Mutations in a nanobody designed against a Rhodobacterales PAS fold protein

The target, a PAS fold protein from Rhodobacterales (possibly a single domain of it): MHRPSSPEERLVTAIIMQAYRDLFTPVRDAASPSIVTQLDQDQAIYFLTDTHGRFARHRNSLCSLIGWDGDVLAERIRAMMDGDDFTHPNGEPSPDSLKRHADAAERVRARYRHLKKPRDKGKTPASPVGNLIAAE

The starting nanobody, numbered sequentially along the chain like the target: QVQLVESGGGLVQAGGSLRLSCGASGTDLRFYSLGWYRQASGKQRELVASINPFGFTNYADSVKGRFTISRDNAKNTVYLQMNSLKPEDTAVYYCKAEETTEDGDIDYWGQGTQVTVSS

Computed backbone of the complex, before any changes:
């Protein structure tokens, strides 16, 4: 039996999906008025990939509301960070589009590795945690 | 504009196998929940299998253990592997791509492909 999602389930799904889209969205810089800042993308990385801590607990709490295993989700996102999904845009894009997507994916992967370094674990991320994951 | 195109349907003997494919253009399926639905003559369309962007699946009880949904984001394609086919599986099969928003769901449907299972 299949039933429609409730408004609450749709909101929770939308929050998780926005974090996922933020991984692929170029971050704001002087030449691009992107709505995604580096802080937003860092928070999306923590939220989607942390194994422990407040980001992981929040992800898992949201996932449980819609019947998803948040630890499995995070494992799959970490696998995507190591796989080719980030280097190949959808459809049949132009050569310039392919290069831009490959460069974006490589930047996100490099950022992920930087944020996960052992020395950086001793620092609290400078982030207003609620803004990325808060309901709109 | 989003377009979904199914392929792989046909006539098959009971106990046989088919693999359906659904390719998309105009959007990146990686961000969508994907599903296969079927509609037998004179019946309502029913969910067969679904898979969300993170690989979580759901199956109708009547197909569990026989059908497998999968997605290949690099090829912008979703698949339905149908094994141990029965005459009851005869239907038009449709793929669906669904984007969930705070304001509601946005659905895109393919045109359908006929699967006929003979005894």
């Amino acid at each position: 039996m299949h039933r429609p999602s409730s408004p609450e389930e749709r909101l929770v799904t939308a929050i998780i999906m926005q974090a996922y889209r933020d991984l692929f969205t170029p971050v704001r810089d002087a030449a691009s008025p992107s709505i995604v800042t580096q802080l937003d993308q860092d928070q999306a990385i923590y939220f989607l990939t942390d194994t422990h801590g407040r980001f992981a607990r929040h992800r898992n709490s949201l996932c449980s509301l819609i019947g998803w295993d948040g630890d499995v989700l995070a494992e799959r996102i970490r696998a995507m960070m190591d796989g080719d999904d980030f280097t190949h845009p959808n459809g049949e894009p132009s050569p310039d589009s392919l290069k831009r997507h490959a460069d974006a994916a490589e930047r996100v992967r490099a950022r992920y590795r930087h944020l996960k370094k052992p020395r950086d674990k001793g620092k609290t991320p400078a982030s207003p945690v609620g803004n990325l994951i808060a309901a709109e | 504009q989003v377009q979904l195109v199914e392929s792989g349907g046909g006539l098959v003997q009971a106990g046989g196998s088919l693999r359906l494919s659904c390719g998309a253009s105009g959007t990146d399926l990686r961000f969508y929940s994907l599903g296969w639905y079927r509609q037998a003559s004179g019946k309502q369309r029913e969910l067969v299998a679904s898979i969300n962007p993170f690989g979580f699946t759901n199956y109708a009880d009547s197909v569990k253990g026989r059908f497998t949904i999968s997605r290949d984001n690099a090829k912008n394609t979703v698949y339905l592997q149908m094994n141990s086919l029965k005459p009851e599986d005869t239907a038009v099969y449709y793929c669906k791509a669904e984007e969930t928003t705070e304001d509601g769901d946005i659905d895109y449907w393919g045109q359908g492909t006929q699967v006929t299972v003979s005894s």

All structures and binding outcomes described here came from computation, not from measurement.

1. The first mutant, T101L in CDR3, scored far below the starting sequence. The nanobody's T101 had only grazed target R10, yet with leucine there the complex could not be placed with confidence. So slight a contact did not explain so large a loss, although trading a small, polar, β-branched residue for a larger hydrophobic one may have altered the loop. The starting design remained the parent sequence.

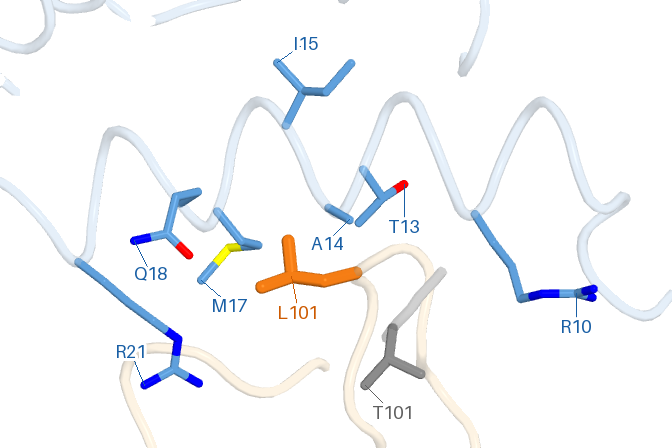
T101L laid onto the parent pose near target R10, A14 and R21, with the old side chain gray, the new one orange and target residues blue, as in all the close-ups. The close-ups each come from a single predicted structure, whose polar contacts are dashed; the text follows the consensus of the predictions, so the two can differ.

2. The predicted effect of D28I and F31Y in CDR1, together with E102L in CDR3, was negative, and the mutant was set aside. Position 28 moved from target N90 to P89 and E92, and position 102 from target L11 to A14. F31 had lain against target Y20, R21 and F24, whereas the tyrosine kept only Y20. The pose shifted, separating the nanobody's R30 from target Y20 and its F54 from target I16. The added hydroxyl may have fitted poorly, but the three mutations could not be judged separately.

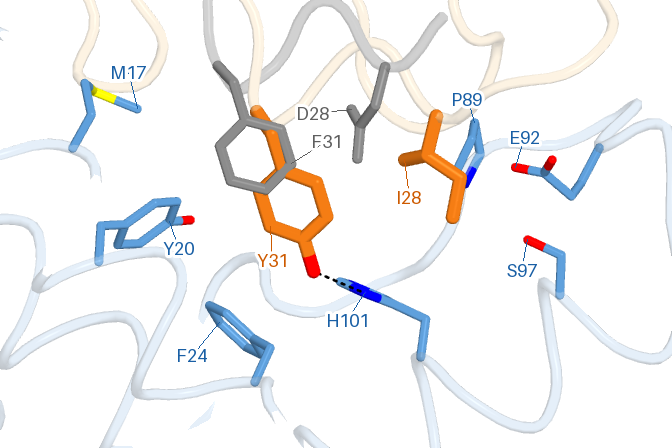
F31Y and D28I, with target Y20, F24, P89 and E92.

3. Combining T27V, F54L and E102K had a strongly negative predicted effect and gave no reliable pose. T27 had made no lasting contact, and E102 had rested on target L11. F54 in CDR2, however, had sat among target I16, M17, Y20, W68, L73 and I77, with its backbone hydrogen-bonded to R76. Leucine is hydrophobic but lacks a broad, flat ring, so underfilling this pocket was a plausible cause, though not an isolated one.

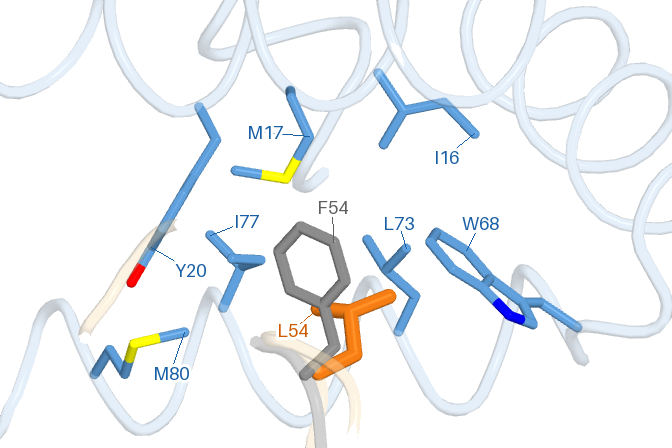
F54L laid onto the parent pose among target I16, M17, Y20, W68, L73 and I77.

4. F31S with G104R also scored far below the parent sequence, and no dependable complex emerged. Serine could hardly replace the ring that had covered target Y20, R21 and F24. In CDR3, G104 had lightly brushed target R10, so arginine there risked both crowding and repulsion between positive charges. Either mutation could have been responsible.

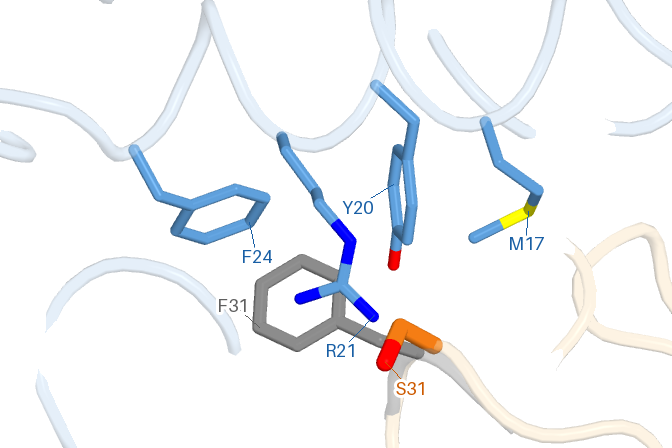
F31S laid onto the parent pose beside target M17, Y20, R21 and F24.

5. For the single CDR2 mutation F56V, the predicted effect was negative. The phenylalanine had packed against target W68, D69, V72 and L73. Valine still reached W68, V72 and L73, but it lost D69 and the nanobody adopted a different pose. This suggested that hydrophobicity alone was not enough, and that the shape of the ring helped seat CDR2.

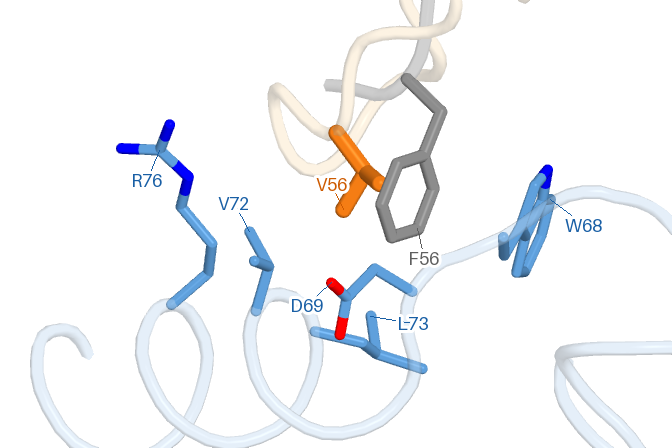
F56V, with target W68, D69, V72, L73 and R76.

6. N52V, also in CDR2, scored far below the parent sequence. The asparagine had leaned on target W68, and the valine mutant had no credible pose. A hydrophobic residue might seem a natural partner for tryptophan, but an asparagine's amide can also help hold a turn. Valine may have disturbed the loop carrying F54 and F56, although the contacts alone did not show this.

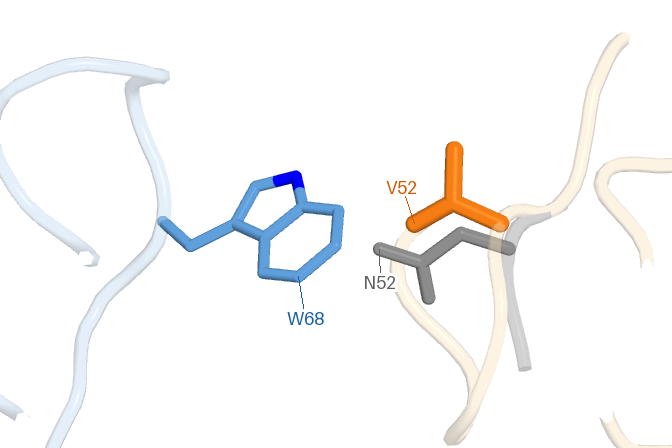
N52V laid onto the parent pose next to target W68.

7. The mutant carrying F54V, G55W and D105E scored below the parent sequence. V54 kept target W68, L73 and the backbone hydrogen bond to R76, but no longer reached I16, M17, Y20 or I77. G55 had scarcely met target R76, whereas W55 packed against it and made a backbone hydrogen bond to it. In CDR3, E105 pressed more closely on target R10 than the aspartate had. The pose nonetheless shifted, and framework L47 left target H2. The gains at the rim apparently did not make up for a partly emptied pocket.

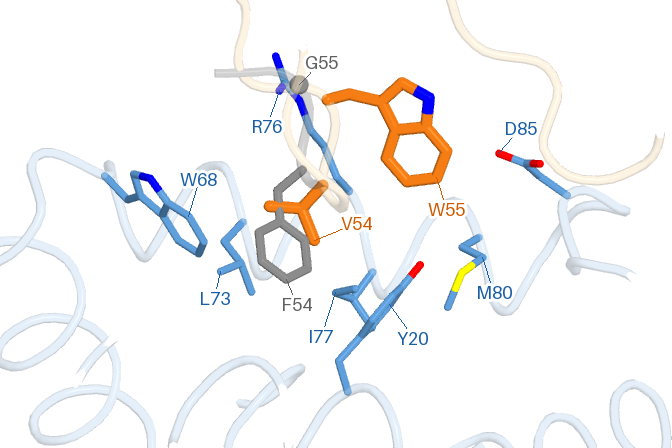
F54V and G55W, with target Y20, W68, L73, R76 and I77.

8. R30V in CDR1 had a negative predicted effect, so the starting design was still the parent sequence. The arginine had stretched across target Y20 and F24 and hydrogen-bonded to the backbone of D85. Valine retained only Y20, the pose moved, and the nanobody's L47 again lost target H2. The side chain was probably too short to span this aromatic surface.

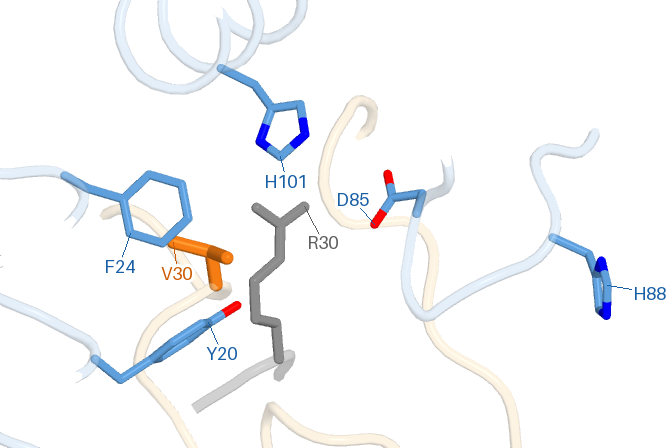
R30V, with target Y20, F24 and D85.

9. Together, the CDR3 mutations T100V and E102L scored above the parent sequence, and this mutant took its place. T100 had touched target R10 and T13, while V100 packed on T13 and A14 and made a backbone hydrogen bond to R21. E102 had lain on target L11, close to the like charge of target E136. Leucine removed that pairing and settled on A14 and I15. Nonpolar side chains appeared to suit this largely nonpolar helix face, though neither mutation was tested alone. E102L had also been in mutant 2, which suggested that the CDR1 mutations were the liability there.

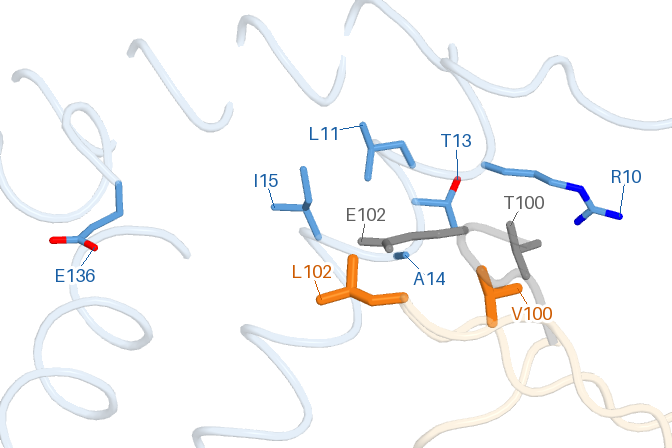
T100V and E102L, with target L11, T13, A14, I15 and E136.

10. On the new parent sequence, the predicted effect of F56I was strongly negative. F56 had been resting on target W68, V72 and L73, and with isoleucine no pose could be trusted. As with valine, a β-branched aliphatic side chain seemed a poor substitute for the ring.

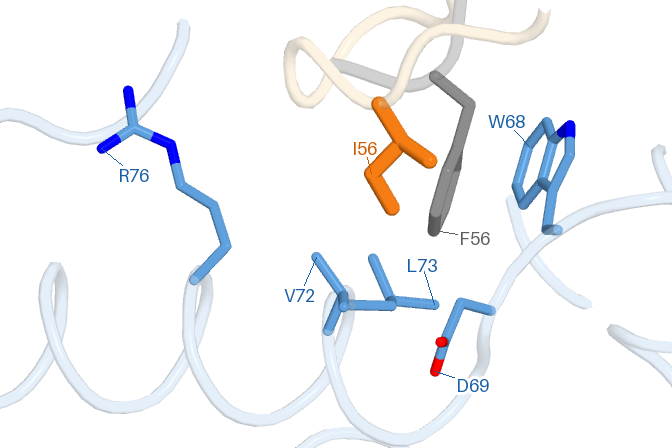
F56I, with target W68, D69, V72, L73 and R76.

11. R30T, N52G and D105T, one in each CDR, together scored far below the parent sequence. Where R30 had packed on target Y20 and F24, threonine only skimmed Y20, T87 and H101. Glycine at 52 gave up the contact with target W68. D105 had formed a salt bridge with target R10 in this parent, and the neutral threonine hardly reached that arginine. Every mutation weakened or removed an interaction, so the loss could not be assigned to any one.

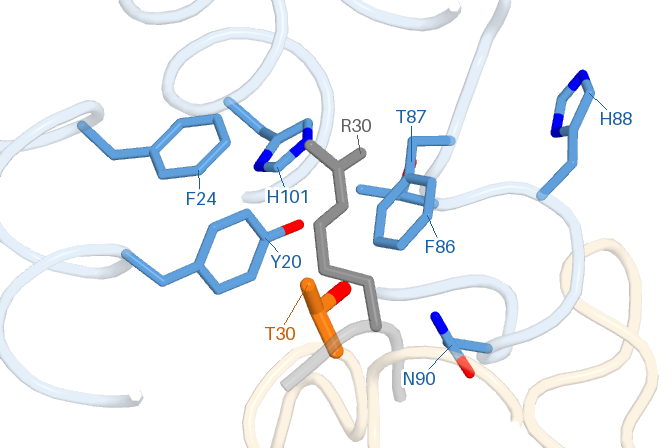
R30T, with target Y20, F24, T87 and H101.

12. Pairing F31L with F56W had a strongly negative predicted effect and left the pose undetermined. Leucine took away the ring that had faced target Y20, R21 and F24. Tryptophan kept position 56 aromatic but may have been too bulky for the site formed by target W68, V72 and L73. Their separate effects remained unknown.

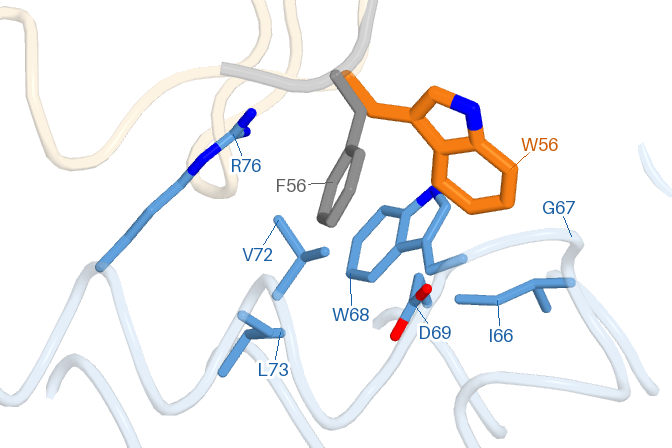
F56W laid onto the parent pose near target W68, V72 and L73.

13. The mutant with D28Q, F54Y and T101E scored far below the parent sequence and likewise lacked a convincing pose. In this parent, D28 had packed against and hydrogen-bonded to target H101, an interaction that the longer, neutral glutamine may not have preserved. Tyrosine at 54 would have brought a hydroxyl into the mostly hydrophobic pocket around target I16, L73 and I77. The nanobody's T101, replaced here by a charged residue, had only glanced off target A14 and R21. Any of these might have contributed.

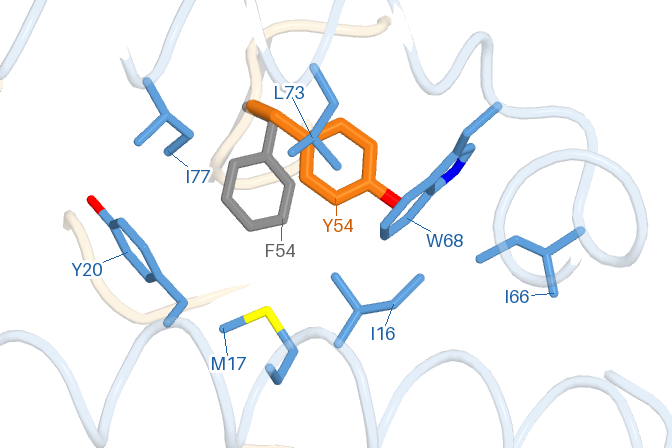
F54Y laid onto the parent pose among target I16, M17, Y20, W68, L73 and I77.

14. The predicted effect of R30F alone was positive, and it was carried into the parent sequence. The phenylalanine kept the arginine's contacts with target Y20 and F24 and added F86, T87 and H101. Elsewhere, the nanobody's D72 packed against and hydrogen-bonded to target H88, and its N73 met target T87. Considered alongside valine and threonine, this suggested that position 30 needed reach more than charge, and that a ring made the best use of the aromatic surroundings.

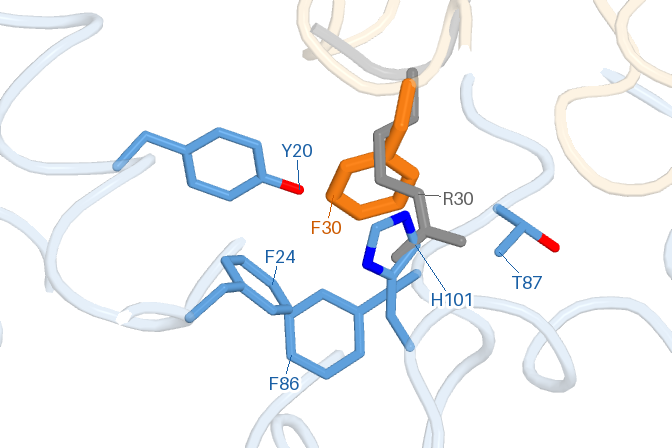
R30F, with the earlier nanobody laid onto the new pose, beside target Y20, F24, F86, T87 and H101.

15. G55H, D103Y and I106T together scored above the parent sequence, and all three were kept. G55 had offered a backbone hydrogen bond to target N90, whereas histidine packed against target F86 and H88. The recently gained contacts of the nanobody's D72 and N73 disappeared. Positions 103 and 106 in CDR3 had no persistent contact with the target before or after. The histidine ring was thus the most visible explanation, but an indirect effect through CDR3 could not be excluded.

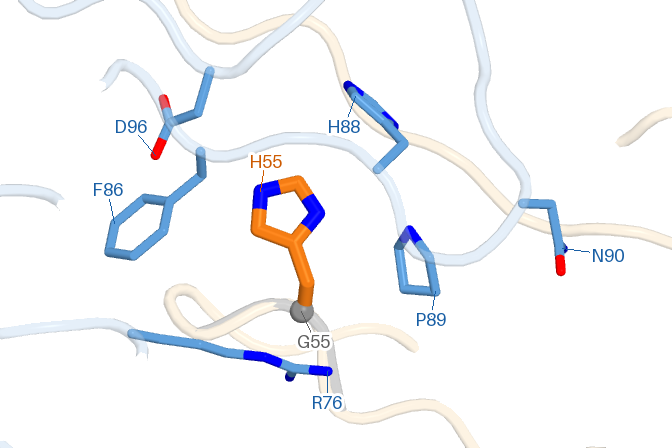
G55H, with target R76, F86, H88 and N90.

16. Y59F, at the end of CDR2, scored about level with the parent sequence and was not adopted. Neither tyrosine nor phenylalanine engaged the target consistently, so the hydroxyl appeared to matter little to the interface.

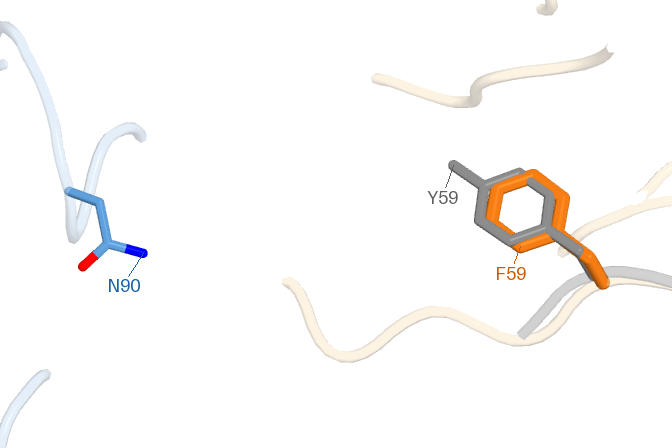
Y59F, with target N90.

17. For N52V combined with L102V, the predicted effect was strongly negative. V52 still touched target W68, as the asparagine had. L102 had packed along target A14, I15 and Q18, but the shorter valine made only faint contact with L11 and A14. The pose shifted, bringing the nanobody's P53 onto target Y20 and taking its F31 off target M17. Lost packing at 102 may have contributed, but N52V had already scored far below an earlier parent by itself.

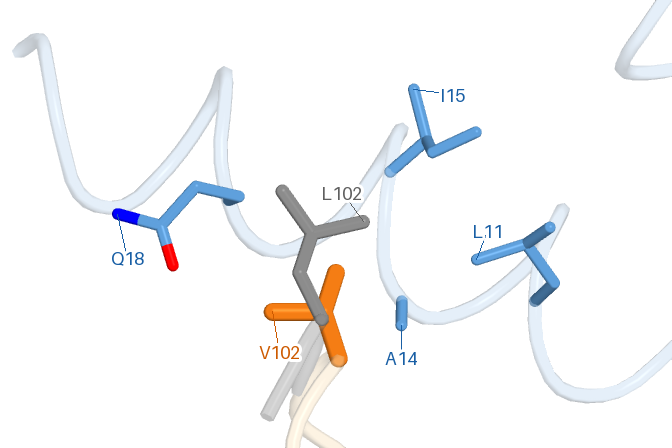
L102V, with target L11, A14, I15 and Q18.

The best design overall was mutant 15, which carried R30F, G55H, T100V, E102L, D103Y and I106T. It scored far above the starting design, and its interface was predicted with confidence.

Its sequence: QVQLVESGGGLVQAGGSLRLSCGASGTDLFFYSLGWYRQASGKQRELVASINPFHFTNYADSVKGRFTISRDNAKNTVYLQMNSLKPEDTAVYYCKAEEVTLYGDTDYWGQGTQVTVSS

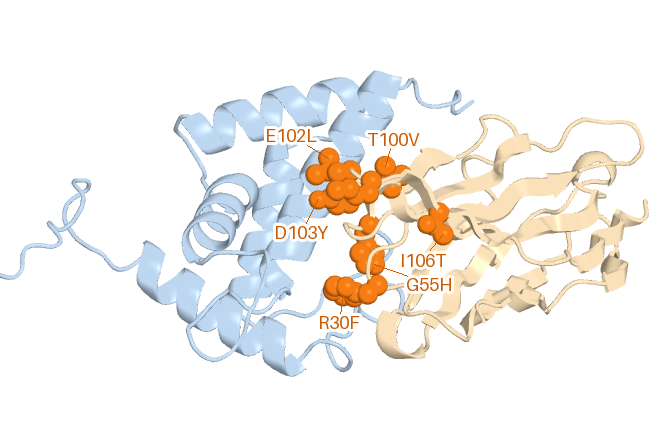
The final complex, with the target pale blue, the nanobody pale orange and the side chains that differ from the start as orange spheres.

The predictions favored an aromatic core for binding this target. In CDR2, F54 filled the pocket of target I16, M17, Y20, W68, L73 and I77, while F56 covered target W68, V72 and L73. They were flanked by N52 on target W68, P53 on target M17 and H55 on target F86 and H88. In CDR1, F30 and F31 shared target Y20, F24 and H101, and D28 hydrogen-bonded to that same histidine. For CDR3, the predictions favored nonpolar side chains, V100 and L102, along the target helix from T13 to Q18. Acidic residues lay around them, with the nanobody's E98 and D105 paired with target R10 and its E99 with target R21.

The clearest things to avoid, from single mutations, were valine at 30 or 52, valine or isoleucine at 56, and leucine at 101. Every mutant that replaced F31 or F54 also scored below its parent, even with tyrosine, although each carried other mutations. On similarly indirect evidence, the predictions favored keeping the acid at 105 and a leucine, rather than a charged or shorter residue, at 102.